# Antibody substitutions against a DPANN PIN domain-containing protein

A helical glutamate, surrounded by antibody side chains from both VH and VL, is the most distinctive residue of this site on a PIN domain-containing protein from the DPANN group. The binder is an antibody Fv. All structures and binding outcomes here are computed predictions, and none has been measured.

Target sequence: MYFFDTYAIIELMKKNPNYERFGDFKIVTSVMNIGELYNIILREKGKAEADNWFGNFNFELVEISPEVMIKSVYFRYLNKNKNISSTDSVGYTLALKHNLKFLTVDKQFEKMSNVEFVK

Starting Fv: VH: EVKLEESGGGLVQPGGSMKLSCAASGFNFRTYWMDWVRQSPEKGLEWVAEIDNVFNDYAIHYAESVKGRFTVSRDDSKSSVYLQMNSLRAEDTGIYYCSGIWNRYWGQGTLVTVSA VL: QVVLTQSPGIMSASPGEKVTITCSASSSVDYMYWFQQKPGTSPKLWIYSTSYLASGVPARFRGSGSGTSYSLTISRMEAEDAATYYCQQRSDSSQTFGGGTKLEIK

Backbone model:
Amino acid sequence: MYFFDTYAIIELMKKNPNYERFGDFKIVTSVMNIGELYNIILREKGKAEADNWFGNFNFELVEISPEVMIKSVYFRYLNKNKNISSTDSVGYTLALKHNLKFLTVDKQFEKMSNVEFVK
Amino acid sequence: EVKLEESGGGLVQPGGSMKLSCAASGFNFRTYWMDWVRQSPEKGLEWVAEIDNVFNDYAIHYAESVKGRFTVSRDDSKSSVYLQMNSLRAEDTGIYYCSGIWNRYWGQGTLVTVSA
Amino acid sequence: QVVLTQSPGIMSASPGEKVTITCSASSSVDYMYWFQQKPGTSPKLWIYSTSYLASGVPARFRGSGSGTSYSLTISRMEAEDAATYYCQQRSDSSQTFGGGTKLEIK
Repeated sequence: MYFFDTYAIIELMKKNPNYERFGDFKIVTSVMNIGELYNIILREKGKAEADNWFGNFNFELVEISPEVMIKSVYFRYLNKNKNISSTDSVGYTLALKHNLKFLTVDKQFEKMSNVEFVK
Repeated sequence: EVKLEESGGGLVQPGGSMKLSCAASGFNFRTYWMDWVRQSPEKGLEWVAEIDNVFNDYAIHYAESVKGRFTVSRDDSKSSVYLQMNSLRAEDTGIYYCSGIWNRYWGQGTLVTVSA
Repeated sequence: QVVLTQSPGIMSASPGEKVTITCSASSSVDYMYWFQQKPGTSPKLWIYSTSYLASGVPARFRGSGSGTSYSLTISRMEAEDAATYYCQQRSDSSQTFGGGTKLEIK
């Protein structure tokens, strides 16, 4: 089971062959990733297309509790020599909490535990 | 659970028209491209058409054998894909499947018979 | 358009035999896909991206190849493996299937 970062979802949508095996899994992600994905579609395709794409979507969303936020901020603090986004820090923290692997295109996570790095 | 269900097949005369539907549920329909694939005893499996998602501008591709006669479309709000078939020929006879999630899921198919 | 030629068209194998089914492409392709189909059922994705087994596919199956030459191998034939196998290629603008190989058990 995997937690999909935003760009992992985009790679599925772009038909990246390296992501084909993840078609065996439901897309599990967070509201922060949904917001990031909406922003990308909004910027590239405009509001009408972004709104249309998000109508009746059925991604499985894991909840972001205050505890998750605090742990993600501390994770980011410990890794401040890297350029890790808040969205990815929350996603990684959620993956650990729910016994999911963090699926990401970001090489900065490649050597971290509980990560599935695929480019 | 992922489900794909085709409908709209039946008997039609050569030169006639028919519209197939595929209703999808249990997955993020909008994320994946969708295919129509047909099957006959003479030709086996034959890809018919694909329709992509918003990131690929809903790109559409057809098999050469159906270009100009068939039109694929999708309605993401209904999680459905459609195949409009015009100028039907005997060689279009077969079971028509819709397929999704990198061809991992297939419906049970709908039979199209083109016969005088 | 890439034409896929499967060989053999029909074959039989006894339980425990090694089975090899080939798929030749008319021009180079990056990946090959394989589907299993039993009578009265829809096709099932069996092997994807040349060598990866789809979910639930037994470990006795193997996919291999590159360029214009690809194969599906069963290390030890089992009765449940009797089916028709199709290869598929996916290009940017089209997809094609091979003609199929009917595998029967002796």

Numbering is sequential along each chain and follows no antibody scheme. The glutamate is target Glu20. Nearby, the VH loops cover target Met13 and Lys15 and extend to Trp53 and Phe59. Each mutant is built on, and compared with, the template: the best design so far.

## VH threonine 31 to valine

With threonine 31 changed to valine, the predicted grip on the target is much tighter. This CDR-H1 position touches target Met13 and Ile27, and valine also reaches Phe59. Replacing a hydroxyl with a methyl probably suits these nonpolar neighbours.

Elsewhere, VH Arg30 gains contact with target Phe57. VH Asn28 stops resting against target Asn58, VH Glu50 loses its salt bridge to target Lys15, and VH Tyr58 loses its hydrogen bond to target Glu49. The mutant becomes the template.

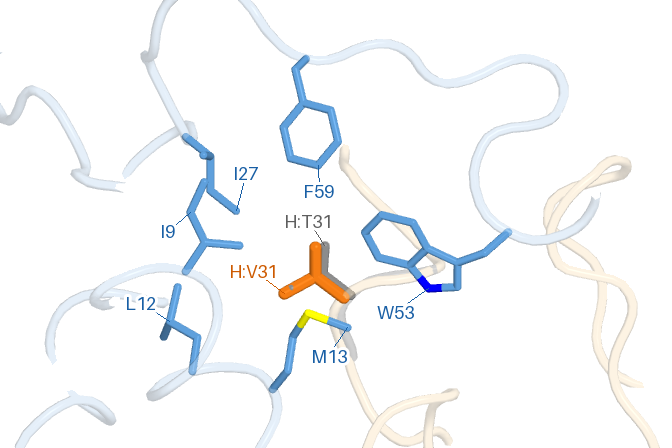
VH threonine 31 to valine near target Met13, Ile27 and Phe59, with the old side chain gray, the new one orange and target residues blue. In every panel, a dashed line is a polar contact in that particular model; the discussion ignores those that don't recur across predictions.

## VH phenylalanine 55 to leucine

Changing phenylalanine 55 to leucine makes predicted binding stronger. In CDR-H2, the ring lies against target Ile10, Met13, Leu37, Ile40 and Ile41, whereas leucine keeps only Ile10 and Met13. Both side chains suit a hydrophobic patch, and the contacts do not explain why the smaller does better. Leucine is carried forward.

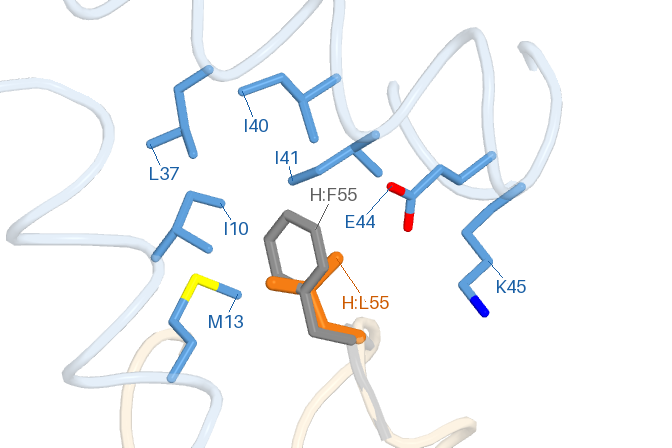
VH phenylalanine 55 to leucine beside target Ile10, Met13, Leu37, Ile40 and Ile41.

## VH tryptophan 102 to arginine and VL serine 49 to tryptophan

The mutant combining tryptophan 102 to arginine with serine 49 to tryptophan is predicted to lose a great deal of affinity. VH Trp102, in CDR-H3, covers target Lys15, Pro17 and Glu20; arginine retains only Glu20, forming a salt bridge. The new VL tryptophan, in CDR-L2, hydrogen-bonds to Glu20 as serine did and adds contact with target Pro17 and Asn18. VH Glu50 regains its bridge to Lys15, while VH Arg104 lies less closely against target Asp24.

Losing the broad ring at VH 102 may be costly, but the pair's effects cannot be separated. Neither is kept.

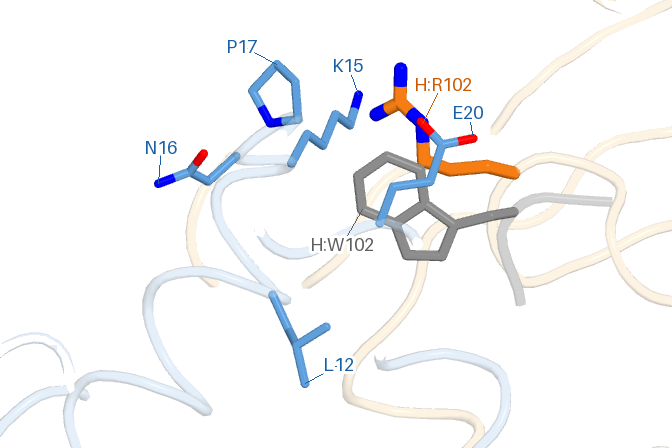
VH tryptophan 102 to arginine near target Lys15, Pro17 and Glu20.

## VH isoleucine 101 to valine

If isoleucine 101 is changed to valine, the Fv is expected to bind about as strongly. Either CDR-H3 side chain rests on target Gly23, so isoleucine's extra carbon seems to add little. The template keeps isoleucine.

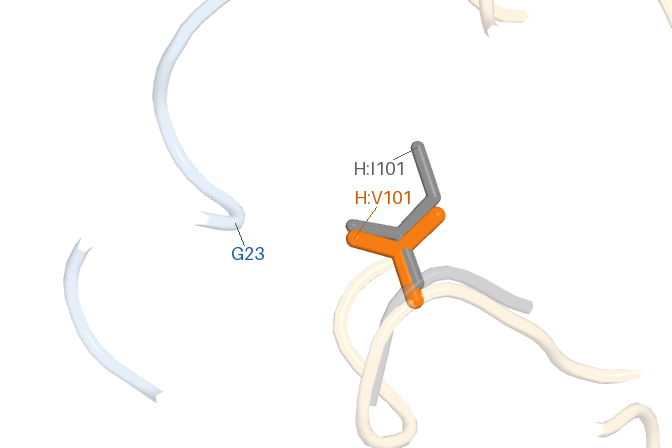
VH isoleucine 101 to valine beside target Gly23.

## VH arginine 30 to glycine and VL tyrosine 52 to arginine

Put simply, arginine 30 to glycine together with tyrosine 52 to arginine makes the Fv stick more tightly in the model. VH Arg30, in CDR-H1, hydrogen-bonds to the target backbone at Trp53, Gly55 and Asn56 and leans on Trp53 and Phe57. Glycine keeps only the bond from its own backbone to Trp53. VL Tyr52, in CDR-L2, has no steady contact, and its replacement sits near the like-charged target Arg21.

VH Val31 now touches Trp53 and leaves Phe59, and framework VH Ser77 gains hydrogen bonds to target Asn52. VH Asn28 loses a hydrogen bond to target Asn58, and VH Arg104 eases away from Glu20. Removing a long side chain may let VH settle differently, though neither substitution is tested alone. Both enter the template.

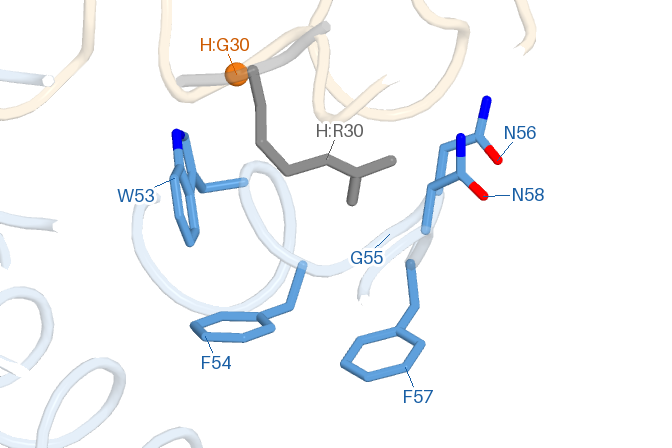
VH arginine 30 to glycine near target Trp53, Gly55, Asn56 and Phe57.

## VH tryptophan 102 to lysine

Changing tryptophan 102 to lysine renders the Fv less potent at binding, as predicted. The ring spans target Lys15 and Glu20, but lysine touches only Glu20. A flexible, positive side chain is probably a poor substitute for a flat surface next to Lys15, which fits the arginine result too. Tryptophan stays.

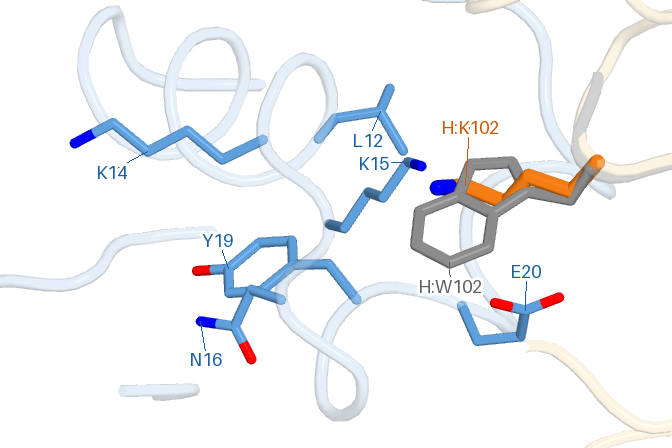
VH tryptophan 102 to lysine near target Lys15 and Glu20.

## VL serine 49 to aspartate

With serine 49 changed to aspartate, the modelled grip is neither clearly tighter nor looser. A hydrogen bond to target Glu20 gives way to a like charge beside it, while VH Arg104 lies closer against target Asp24. Nearby positive Fv residues may soften the repulsion. Serine is retained.

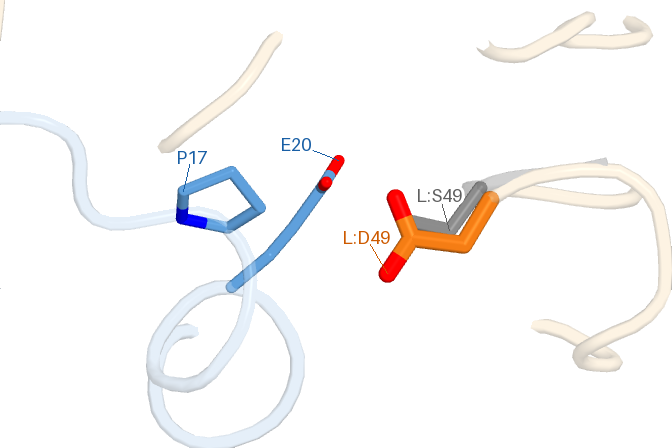
VL serine 49 to aspartate near target Pro17 and Glu20.

## VH asparagine 28 to lysine and VH asparagine 53 to aspartate

Changing asparagine 28 to lysine and asparagine 53 to aspartate makes predicted binding much weaker. In the template, Asn28 (CDR-H1) touches target Ile27 and Phe59 and hydrogen-bonds to the Asn58 backbone. Asn53 (CDR-H2) lies against target Met13 and bonds to its backbone.

The mutant cannot be placed reliably on the target, so its contacts are unknown. Both substitutions bring charge near nonpolar residues, and aspartate lacks asparagine's side-chain hydrogen-bond donor; either change could be responsible. The template stands.

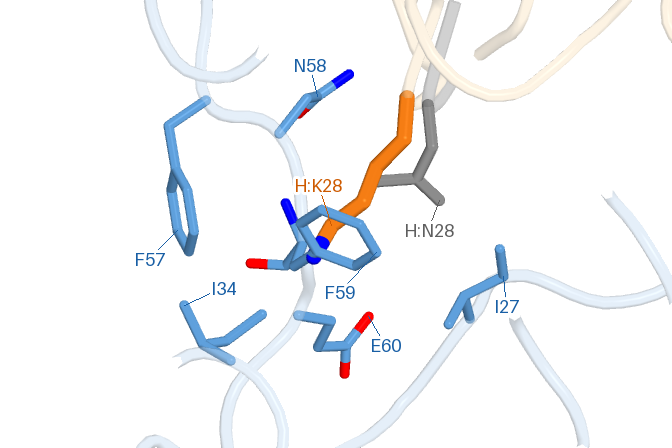
VH asparagine 28 to lysine, with the mutant laid onto the template's pose, near target Ile27, Asn58 and Phe59.

## VH arginine 104 to serine

The arginine 104 to serine mutant loses predicted affinity. This CDR-H3 arginine forms a salt bridge with target Asp24, hydrogen-bonds to the Glu20 backbone and lies over Gly23. Serine holds none of these, and VL Tyr33 no longer rests against Glu20. Reach and positive charge both appear useful here, and arginine stays.

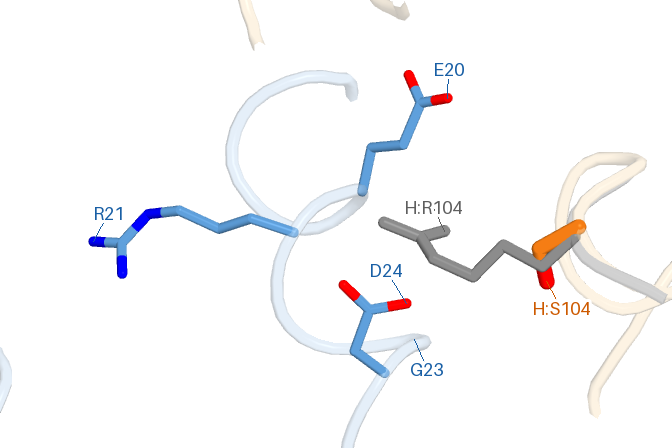
VH arginine 104 to serine near target Glu20, Gly23 and Asp24.

## VH tryptophan 102 to phenylalanine

If tryptophan 102 becomes phenylalanine, the Fv is expected to bind about as strongly. The smaller ring still covers target Lys15 and Glu20 and also touches Leu12, though VL Ser49 loses its bond to Glu20. Alongside the lysine mutant, this suggests that an aromatic face matters more than tryptophan specifically. The template is unchanged.

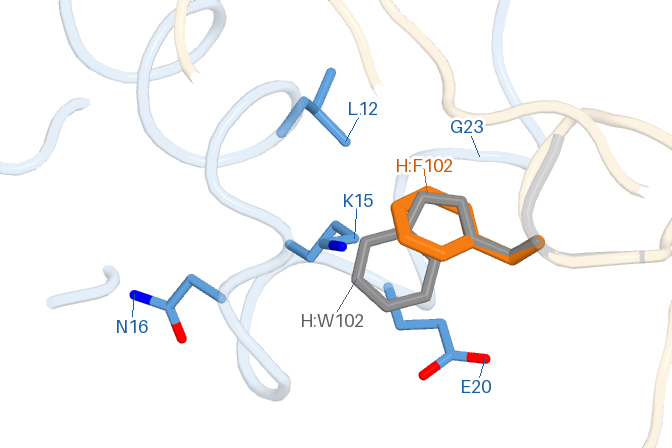
VH tryptophan 102 to phenylalanine near target Leu12, Lys15 and Glu20.

## VL tyrosine 33 to lysine

Put simply, tyrosine 33 to lysine leaves the Fv sticking much as before in the model. The CDR-L1 tyrosine lies against target Glu20 and hydrogen-bonds to it. Lysine forms a salt bridge instead, but VL Arg90 loses its own bridge to that glutamate, so the exchange probably cancels out. Tyrosine is retained.

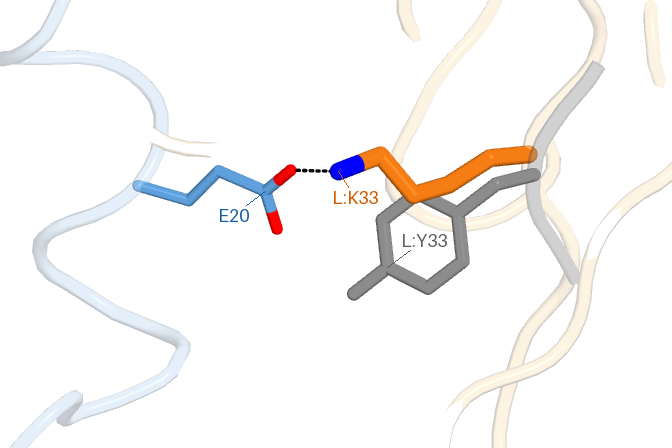
VL tyrosine 33 to lysine beside target Glu20.

## VL arginine 52 to aspartate

Changing arginine 52 to aspartate renders the Fv neither more nor less potent in predicted binding. The like charge near target Arg21 disappears, but aspartate forms no lasting contact. This indifference to charge hints, without proving it, that the earlier paired gain owes more to VH Gly30. Arginine stays.

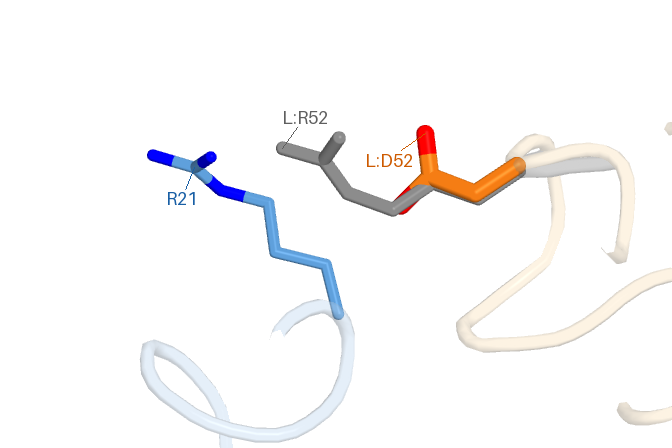
VL arginine 52 to aspartate near target Arg21.

## VH asparagine 28 to threonine and VH leucine 55 to phenylalanine

With asparagine 28 changed to threonine and leucine 55 to phenylalanine, the computed grip is about the same. Threonine keeps the bond to the target Asn58 backbone and the Phe59 contact but loses Ile27. Phenylalanine adds target Ile40 and Ile41 to Ile10 and Met13, and VH Val31 gains target Leu12.

Leucine's earlier advantage may depend on context, or threonine may offset its loss. Neither substitution is adopted.

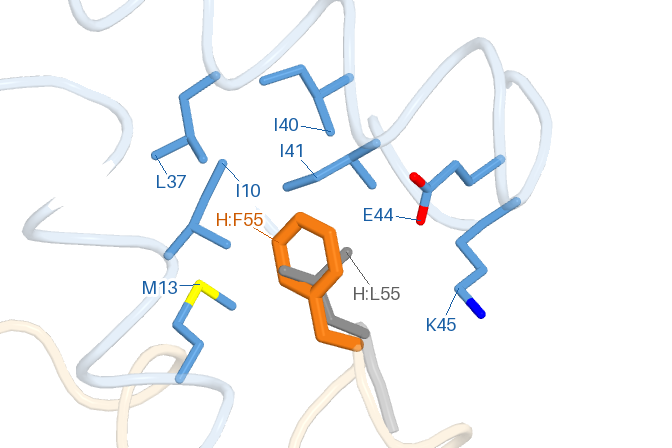
VH leucine 55 to phenylalanine near target Ile10, Met13, Ile40 and Ile41.

## VH aspartate 57 to tyrosine

Changing aspartate 57 to tyrosine makes no clear difference to predicted binding. The CDR-H2 salt bridge with target Lys45 is replaced by a ring lying against that lysine, apparently a comparable interaction. Aspartate stays.

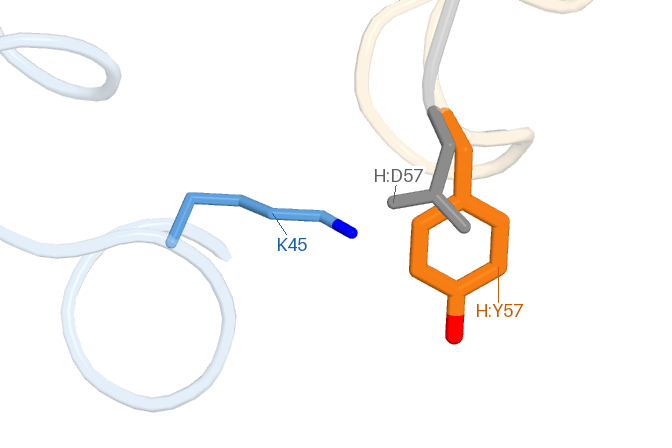
VH aspartate 57 to tyrosine beside target Lys45.

## VH leucine 55 to methionine and VL serine 49 to glycine

The mutant pairing leucine 55 to methionine with serine 49 to glycine keeps its predicted affinity. VH Met55 touches target Ile10 and Met13 just as leucine does, while VL Gly49 gives up the bond to Glu20. As with the aspartate mutant, that bond looks dispensable. The template is unchanged.

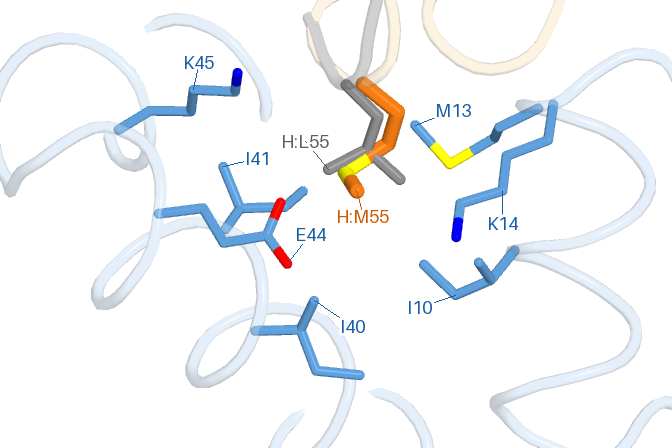
VH leucine 55 to methionine near target Ile10 and Met13.

## The resulting Fv

The best design carries VH arginine 30 to glycine, threonine 31 to valine and phenylalanine 55 to leucine, plus VL tyrosine 52 to arginine. It is predicted to bind far better than the starting Fv, with a confidently modelled interface.

Final Fv: VH: EVKLEESGGGLVQPGGSMKLSCAASGFNFGVYWMDWVRQSPEKGLEWVAEIDNVLNDYAIHYAESVKGRFTVSRDDSKSSVYLQMNSLRAEDTGIYYCSGIWNRYWGQGTLVTVSA VL: QVVLTQSPGIMSASPGEKVTITCSASSSVDYMYWFQQKPGTSPKLWIYSTSRLASGVPARFRGSGSGTSYSLTISRMEAEDAATYYCQQRSDSSQTFGGGTKLEIK

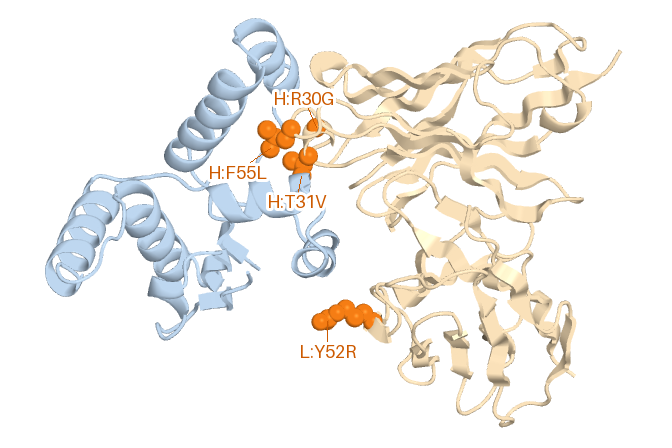
The final complex, with the target pale blue, the Fv pale orange and side chains that differ from the start as orange spheres.

## What this target wants from a binder

The predictions favor nonpolar side chains around target Met13. Valine at VH 31, beside Met13 and Ile27, gives the largest gain from a single substitution. Leucine suits VH 55, against Ile10 and Met13, although methionine and phenylalanine match it in paired mutants. Glycine at VH 30 is favored near target Trp53, with the caveat that it arrives with a second substitution.

Around target Glu20, the predictions favor an aromatic ring at VH 102 that also covers Lys15, and arginine at VH 104 reaching Asp24. They also favor neutral polar residues at VH 28 and 53, which bond to the target backbone. VH 57 and 101 and VL 33 and 52 tolerate the alternatives tried, as VL 49 does small residues.

The changes to avoid are trading the VH 102 ring for a positive charge, shortening VH Arg104, and charging VH 28 and 53 together. Extra salt bridges to Glu20 bring no predicted gain in these mutants.